Stepwise changes to a minibinder against a type I restriction modification specificity protein

The target is a type I restriction modification DNA specificity domain-containing protein from Gammaproteobacteria.

Target sequence: MVDNGVPYIQATHIKNGRVNFDDGYFVTKSWSNKKHKSILMAGDVLIVQTGAGTGDIGLVTEFEQGYNCHALIILQPMGEVIDGSYLSLILRSAYGQSVLYSIRTGGMHPHLNCSEVKFVKIPVPSLEEQRAIYDFVLKINDVYSRLMDVTTKQIALMQERRTALISAAVTGKIDLRGWTQPAEEAAE

Starting binder: MSRELAELVAELNRLAREEDDDPEDEERIQEEIREAALRAGGEILFFPRSEADGDWEYEPFVIR

Here is the predicted structure of the unmutated complex.
Amino acid sequence: MVDNGVPYIQATHIKNGRVNFDDGYFVTKSWSNKKHKSILMAGDVLIVQTGAGTGDIGLVTEFEQGYNCHALIILQPMGEVIDGSYLSLILRSAYGQSVLYSIRTGGMHPHLNCSEVKFVKIPVPSLEEQRAIYDFVLKINDVYSRLMDVTTKQIALMQERRTALISAAVTGKIDLRGWTQPAEEAAE
Amino acid sequence: MSRELAELVAELNRLAREEDDDPEDEERIQEEIREAALRAGGEILFFPRSEADGDWEYEPFVIR
């Protein structure tokens, strides 16, 4: 275990649009410098090139800057034209994933080549609009995440209520002949 | 792609295939490519890189 090495990112570390280096191994700084073409810079967008996660997208942030990686496609956006956060968003979208899926090769062992990725067409509005779109999606994801949390709790409560009602019916504690749905009761 | 861009991309890829390539040389050519793209009307260029078939490959995107 060497805590002064450079994290070495693999396809398994690409999760939920980000790079999660947990349980990976390190390379020496010297080795990483010799492999300079795979050194990551903030704003880069990674695409899993082969394996079960082919087409998975990871955005490199300032936290992962200077890491090295194994066998990933590295898109280096021209920041004056397209922001890496926006690029990662589009590639993770249903549209982007559909296009990446359509250009895969290899049949049962799919993979993506750089030469195929260049044909992906994406909308490129102004940088201001890219930021606005990205911020909007972040807000929507946060709202839906909170809504999903509430809904999950409601489902659990309904399941607990249903279990209690069934238990009472099975033990004879309630008379089912008179049972009325709550919505009908409220209308009276 | 303009002839200037195509020639610069070919040079970048030739350097990237060399075992002892100098990262400063690659950075210089990448900057030239960026400047040429801006002169040509702001075409978007990504520099996708991978170890495809044991070679590094830079493929700029052209977006319109």

All structures and binding effects described here are computed, and none has been measured.

Step 1. The binder receives p.Pro48Thr/p.Ile63Arg. Pro48, in its first strand, contacts target Leu75 and Cys114, while loop residue Ile63 lies against target Ile122 and Val124. The modelled interaction gets much stronger, and this variant becomes the baseline. Thr48 keeps both partners, whereas Arg63 only grazes target Val81 and Val124. Binder Gln30 and Phe61 gain contacts, though Arg49 loses its salt bridge to target Asp44. Threonine supplies the backbone NH that proline lacks and may steady the strand, but neither change is tested alone.

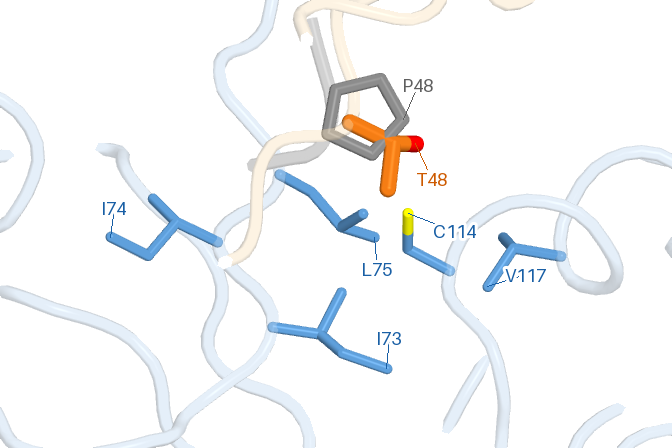
The p.Pro48Thr change near target Leu75 and Cys114, with the old side chain gray, the new one orange and target residues blue. These views use one predicted model apiece and draw its polar contacts as dashes; the text goes by what most predictions agree on, which may be fewer bonds.

Step 2. Next comes p.Phe46Met/p.Glu51His, both in the first strand. Phe46 sits among target Leu75, Pro77, Leu87, Val117 and Ile122, and Glu51 skims target Gln49. The modelled interaction weakens, so the baseline stands. Met46 reaches target Ile82 but gives up Val117 and Ile122, while His51 remains marginal. A flexible chain probably fills this hydrophobic pocket less well than a ring.

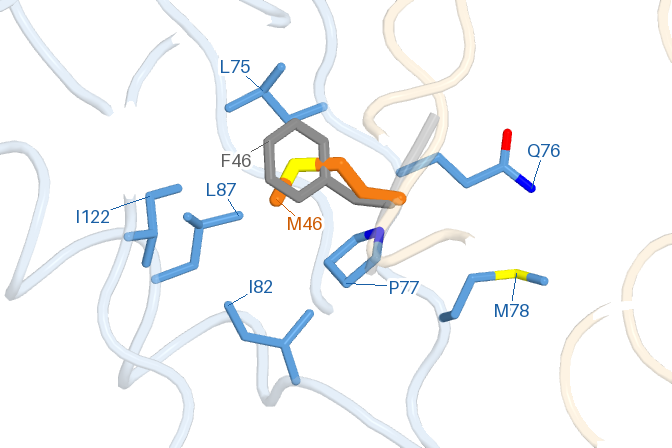
The p.Phe46Met change among target Leu75, Pro77, Ile82, Leu87 and Ile122.

Step 3. In p.Ile33Leu/p.Phe47Ala, Ile33 of the second helix lightly brushes target Met78, and strand residue Phe47 pairs its backbone with target Gln76. The modelled interaction is far weaker, and both changes are dropped. The binder can no longer be placed reliably. Alanine can form the same backbone bond, so the ring may matter for supporting the strand.

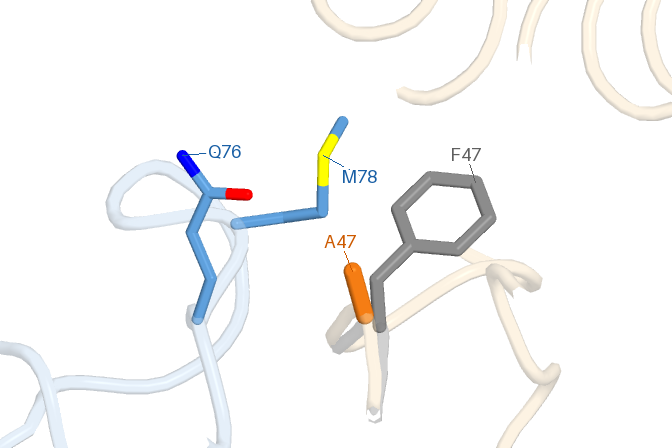
The p.Phe47Ala change beside target Gln76 and Met78.

Step 4. Two loop positions change in p.Asp21Ser/p.Glu43Pro. Asp21 forms a hydrogen bond with target His36 and a salt bridge with Lys37, while Glu43 has no consistent partner. The modelled interaction strengthens, giving a new baseline. Ser21 hydrogen-bonds to target Lys37, and Pro43 rests against target Val81. The added nonpolar contact and a stiffer loop may outweigh the lost charge pair.

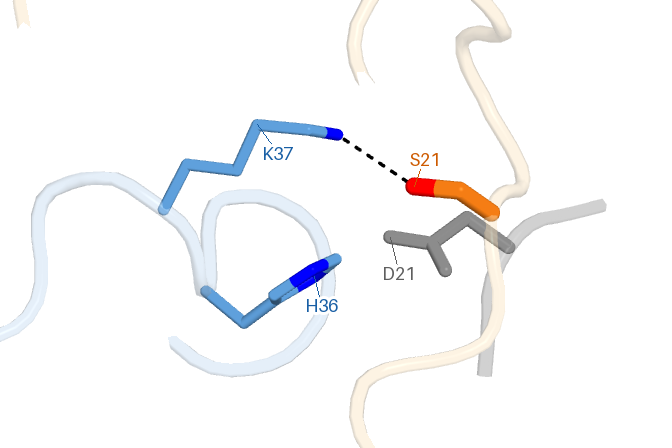
The p.Asp21Ser change near target His36 and Lys37.

Step 5. This step tests p.Glu51Pro/p.Phe61Leu. Glu51 has only slight contact with target Gln49, and Phe61, in the second strand, covers target Val117, Lys118 and Ile122. A much weaker modelled interaction follows, and the baseline is retained. Pro51 meets target Ala71, but Leu61 keeps only Lys118, and binder Phe46 also loses target Val117 and Ile122. The two phenylalanines may bury this patch together, although proline could also distort the first strand.

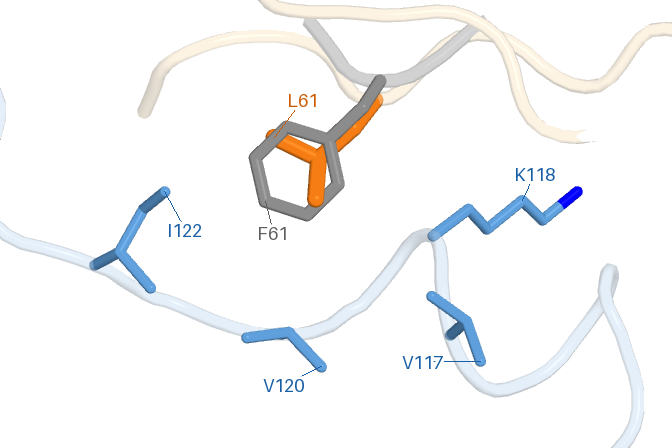
The p.Phe61Leu change near target Val117, Lys118 and Ile122.

Step 6. With p.Thr48Pro/p.Arg63Ile, two starting residues return. Thr48 contacts target Leu75 and Cys114, and Arg63 just reaches target Val124. The modelled interaction becomes far weaker, and the baseline holds. No dependable binding arrangement emerges. The result mirrors step 1 and is consistent with proline disturbing the strand, though the two positions again move together.

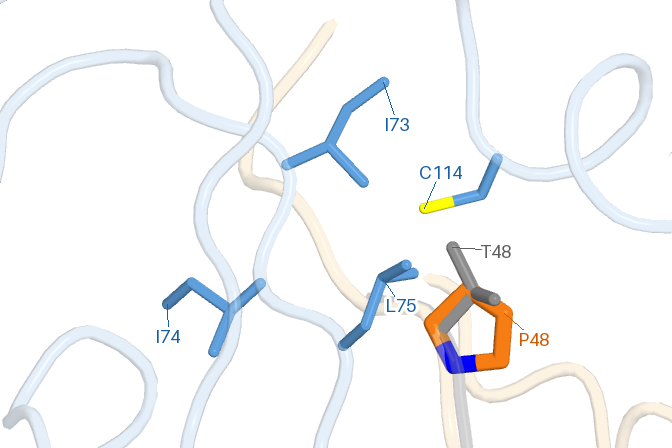
The p.Thr48Pro change beside target Leu75 and Cys114.

Step 7. The pair here is p.Phe47Ala/p.Arg63Lys. Phe47 pairs with the backbone of target Gln76 and now also leans on Met78, while Arg63 grazes target Val124. The modelled interaction weakens sharply, and neither change is kept. The binder's position is uncertain. Because p.Phe47Ala is shared with step 3, loss of the ring is the likelier cause.

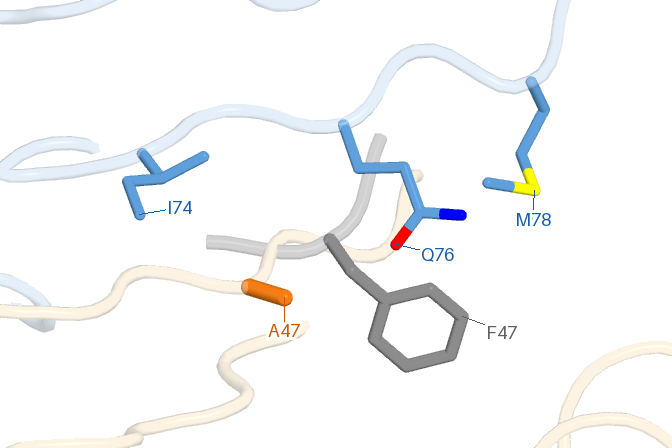
The p.Phe47Ala change near target Gln76 and Met78, with the variant overlaid on the earlier design's pose.

Step 8. The binder takes p.Arg34Tyr/p.Thr48Trp. Arg34, in the second helix, lies against target Met78, and Thr48 against target Leu75 and Cys114. The modelled interaction gets weaker, leaving the baseline in place. Tyr34 preserves its contact, and Trp48 additionally reaches target Ile47, Ile73 and Val117, but binder Phe46 loses that valine. The large indole may crowd the site despite touching more of it.

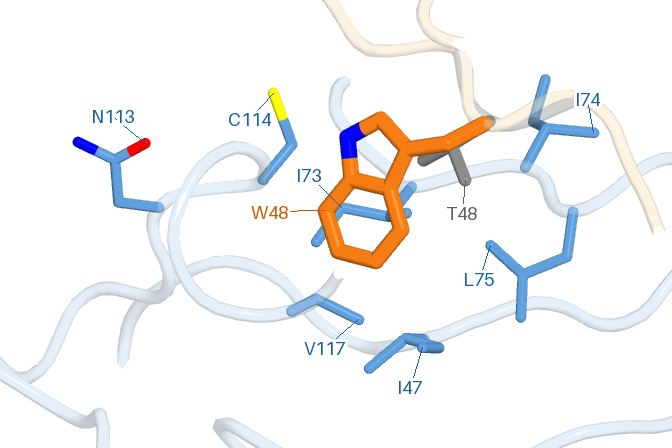
The p.Thr48Trp change among target Ile47, Ile73, Leu75, Cys114 and Val117.

Step 9. In p.Glu26Ile/p.Tyr58Phe, Glu26 of the second helix has a hydrogen bond to target His36 and a salt bridge to Lys37, which Tyr58 of the second strand only skims. The modelled interaction grows stronger, and both changes enter the baseline. Ile26 and Phe58 each settle against target Lys37, and binder Ser21 gains a backbone hydrogen bond to target His36. Covering the lysine's hydrocarbon stem may be worth more than an exposed charge pair.

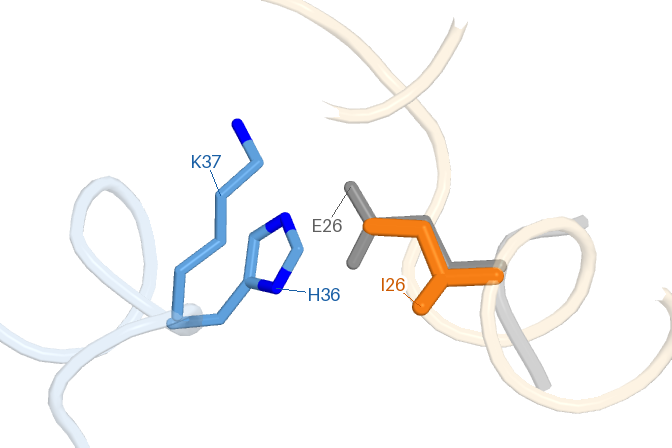
The p.Glu26Ile change beside target His36 and Lys37.

Step 10. The changes are p.Thr48Ala/p.Phe58Tyr. At this point Thr48 contacts target Leu75, and Phe58 contacts target Lys37. The result is a stronger modelled interaction, and the pair is carried forward. Ala48 meets target Cys114, as does binder Glu57, while the restored Tyr58 largely withdraws from target Lys37. A small side chain at 48 may let the binder sit closer, and Phe58 appears dispensable.

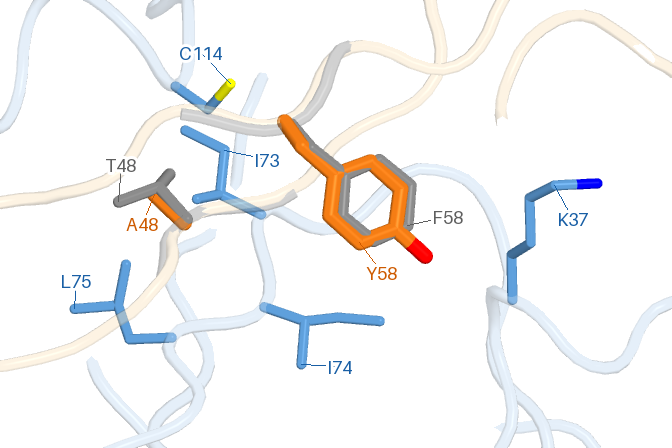
The p.Thr48Ala/p.Phe58Tyr changes near target Lys37, Leu75 and Cys114.

Step 11. Both strands are altered by p.Phe46Pro/p.Phe61Pro. Phe46 occupies the pocket around target Leu75, Pro77 and Leu87, and shares Val117 and Ile122 with binder Phe61. The modelled interaction is much weaker, so the baseline remains. No trustworthy complex is predicted. The prolines remove both rings and probably disrupt the binder's sheet as well.

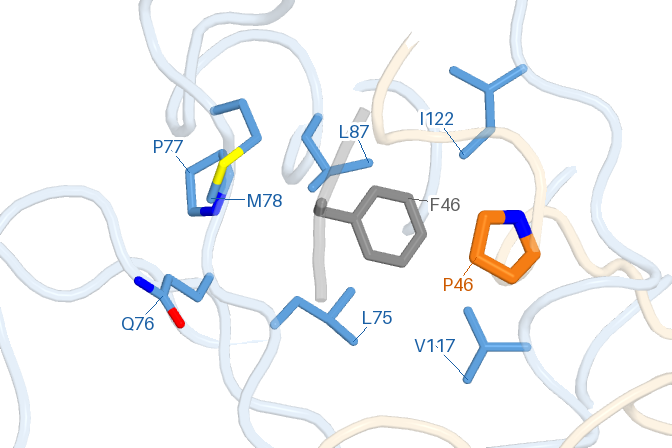
The p.Phe46Pro change near target Leu75, Pro77, Leu87, Val117 and Ile122, overlaid on the earlier design's pose.

Step 12. In p.Glu18Gln/p.Arg64Lys, loop residue Glu18 hydrogen-bonds through its backbone to target Lys37, and terminal Arg64 brushes target Lys118. The modelled interaction is essentially unchanged, and the baseline is kept. Gln18 makes the same bond, while Lys64 has no lasting contact. Neither side chain appears to contribute much.

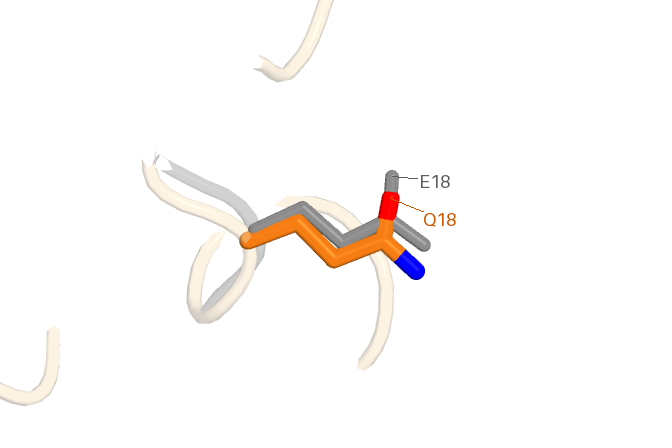
The p.Glu18Gln change, with no target residue close enough to be drawn.

Step 13. The same positions receive p.Glu18His/p.Arg64Glu, replacing the residue whose backbone bonds to target Lys37 and the one that grazes target Lys118. The modelled interaction stays about level, as does the choice of baseline. His18 retains the bond, and Glu64 skims target Lys121. Tolerance of a charge reversal suggests that the binder's terminus is peripheral.

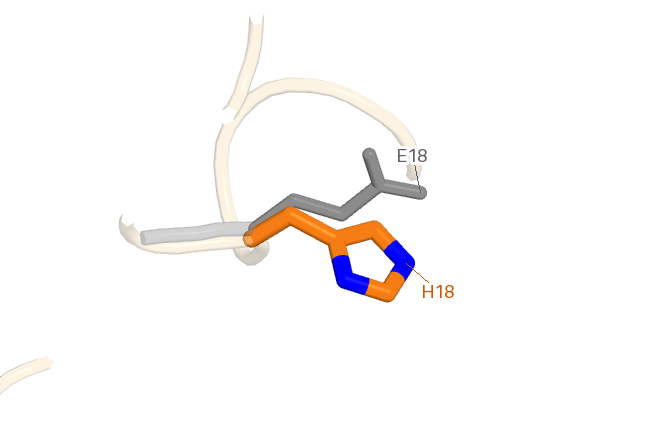
The p.Glu18His change, with no target residue near enough to show.

Step 14. This step applies p.Glu18Phe/p.Ala48His. The Glu18 backbone bonds to target Lys37, and Ala48 sits against target Cys114. The modelled interaction weakens greatly, and the variant is set aside. Its placement on the target is unreliable. Position 18 has accepted other side chains, so crowding by His48 is the likelier explanation, in keeping with step 8.

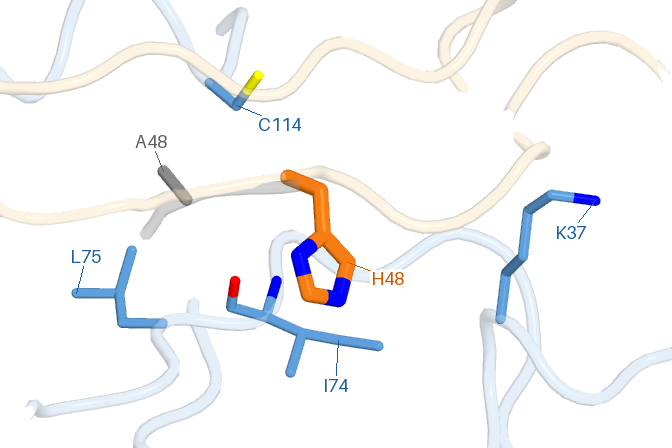
The p.Ala48His change near target Leu75 and Cys114, overlaid on the earlier design's pose.

Step 15. In p.Glu19Asp/p.Arg49Tyr, loop residue Glu19 lightly touches target Lys34 and Lys37. Arg49, in the first strand, hydrogen-bonds to the backbone of target Lys37 and Ile39, and both pairs with and lies against Ile74. The modelled interaction gets much weaker, and the baseline stands. Asp19 stays marginal. Tyr49 keeps the strand pairing and contacts target Lys37 and Ser38, but loses the side-chain hydrogen bonds. New polar contacts from binder Glu51 and Asp53 evidently do not compensate, suggesting that arginine's ability to bond to several backbone carbonyls matters here.

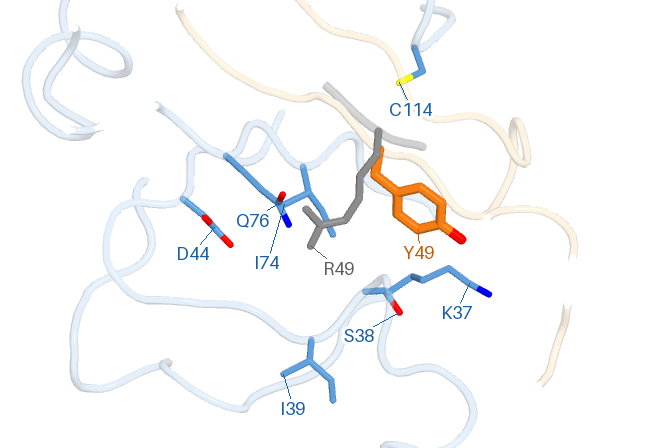
The p.Arg49Tyr change among target Lys37, Ser38, Ile39 and Ile74.

The best design comes from step 10 and differs from the start by p.Asp21Ser/p.Glu26Ile/p.Glu43Pro/p.Pro48Ala/p.Ile63Arg. Its modelled interaction is far stronger than the starting one, and its interface is predicted with confidence.

Final binder: MSRELAELVAELNRLAREEDSDPEDIERIQEEIREAALRAGGPILFFARSEADGDWEYEPFVRR

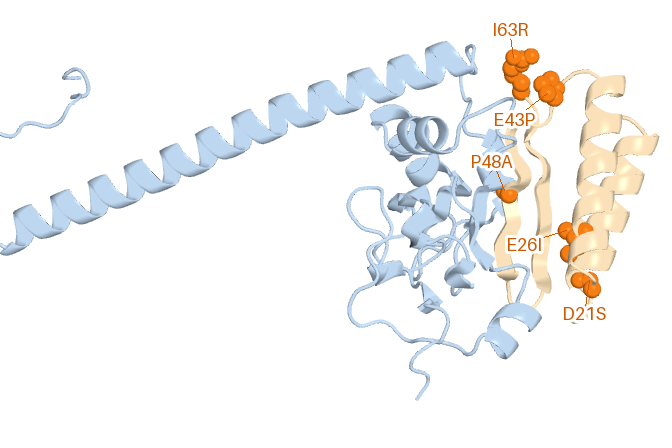
The whole final complex, with the target pale blue, the binder pale orange and side chains that differ from the start as orange spheres.

The predictions favor a binder strand whose residues 45, 47 and 49 pair with the backbone of target Met78, Gln76 and Ile74. They favor phenylalanines at binder positions 46 and 61 over the hydrophobic patch around target Val117 and Ile122, and another at 47 beside target Met78. Position 48 appears to need a small residue facing target Cys114, and position 49 an arginine reaching the backbone of target Lys37 and Ile39. Around target His36 and Lys37, the preferred designs use Ser21 and Ile26 in place of acidic residues, and they set Pro43 against target Val81. Binder positions 18 and 64 tolerate varied polar side chains. Although all changes were made in pairs, the predictions argue against proline within the strands, bulky residues at 48, and replacing Arg49 or any of the three phenylalanines.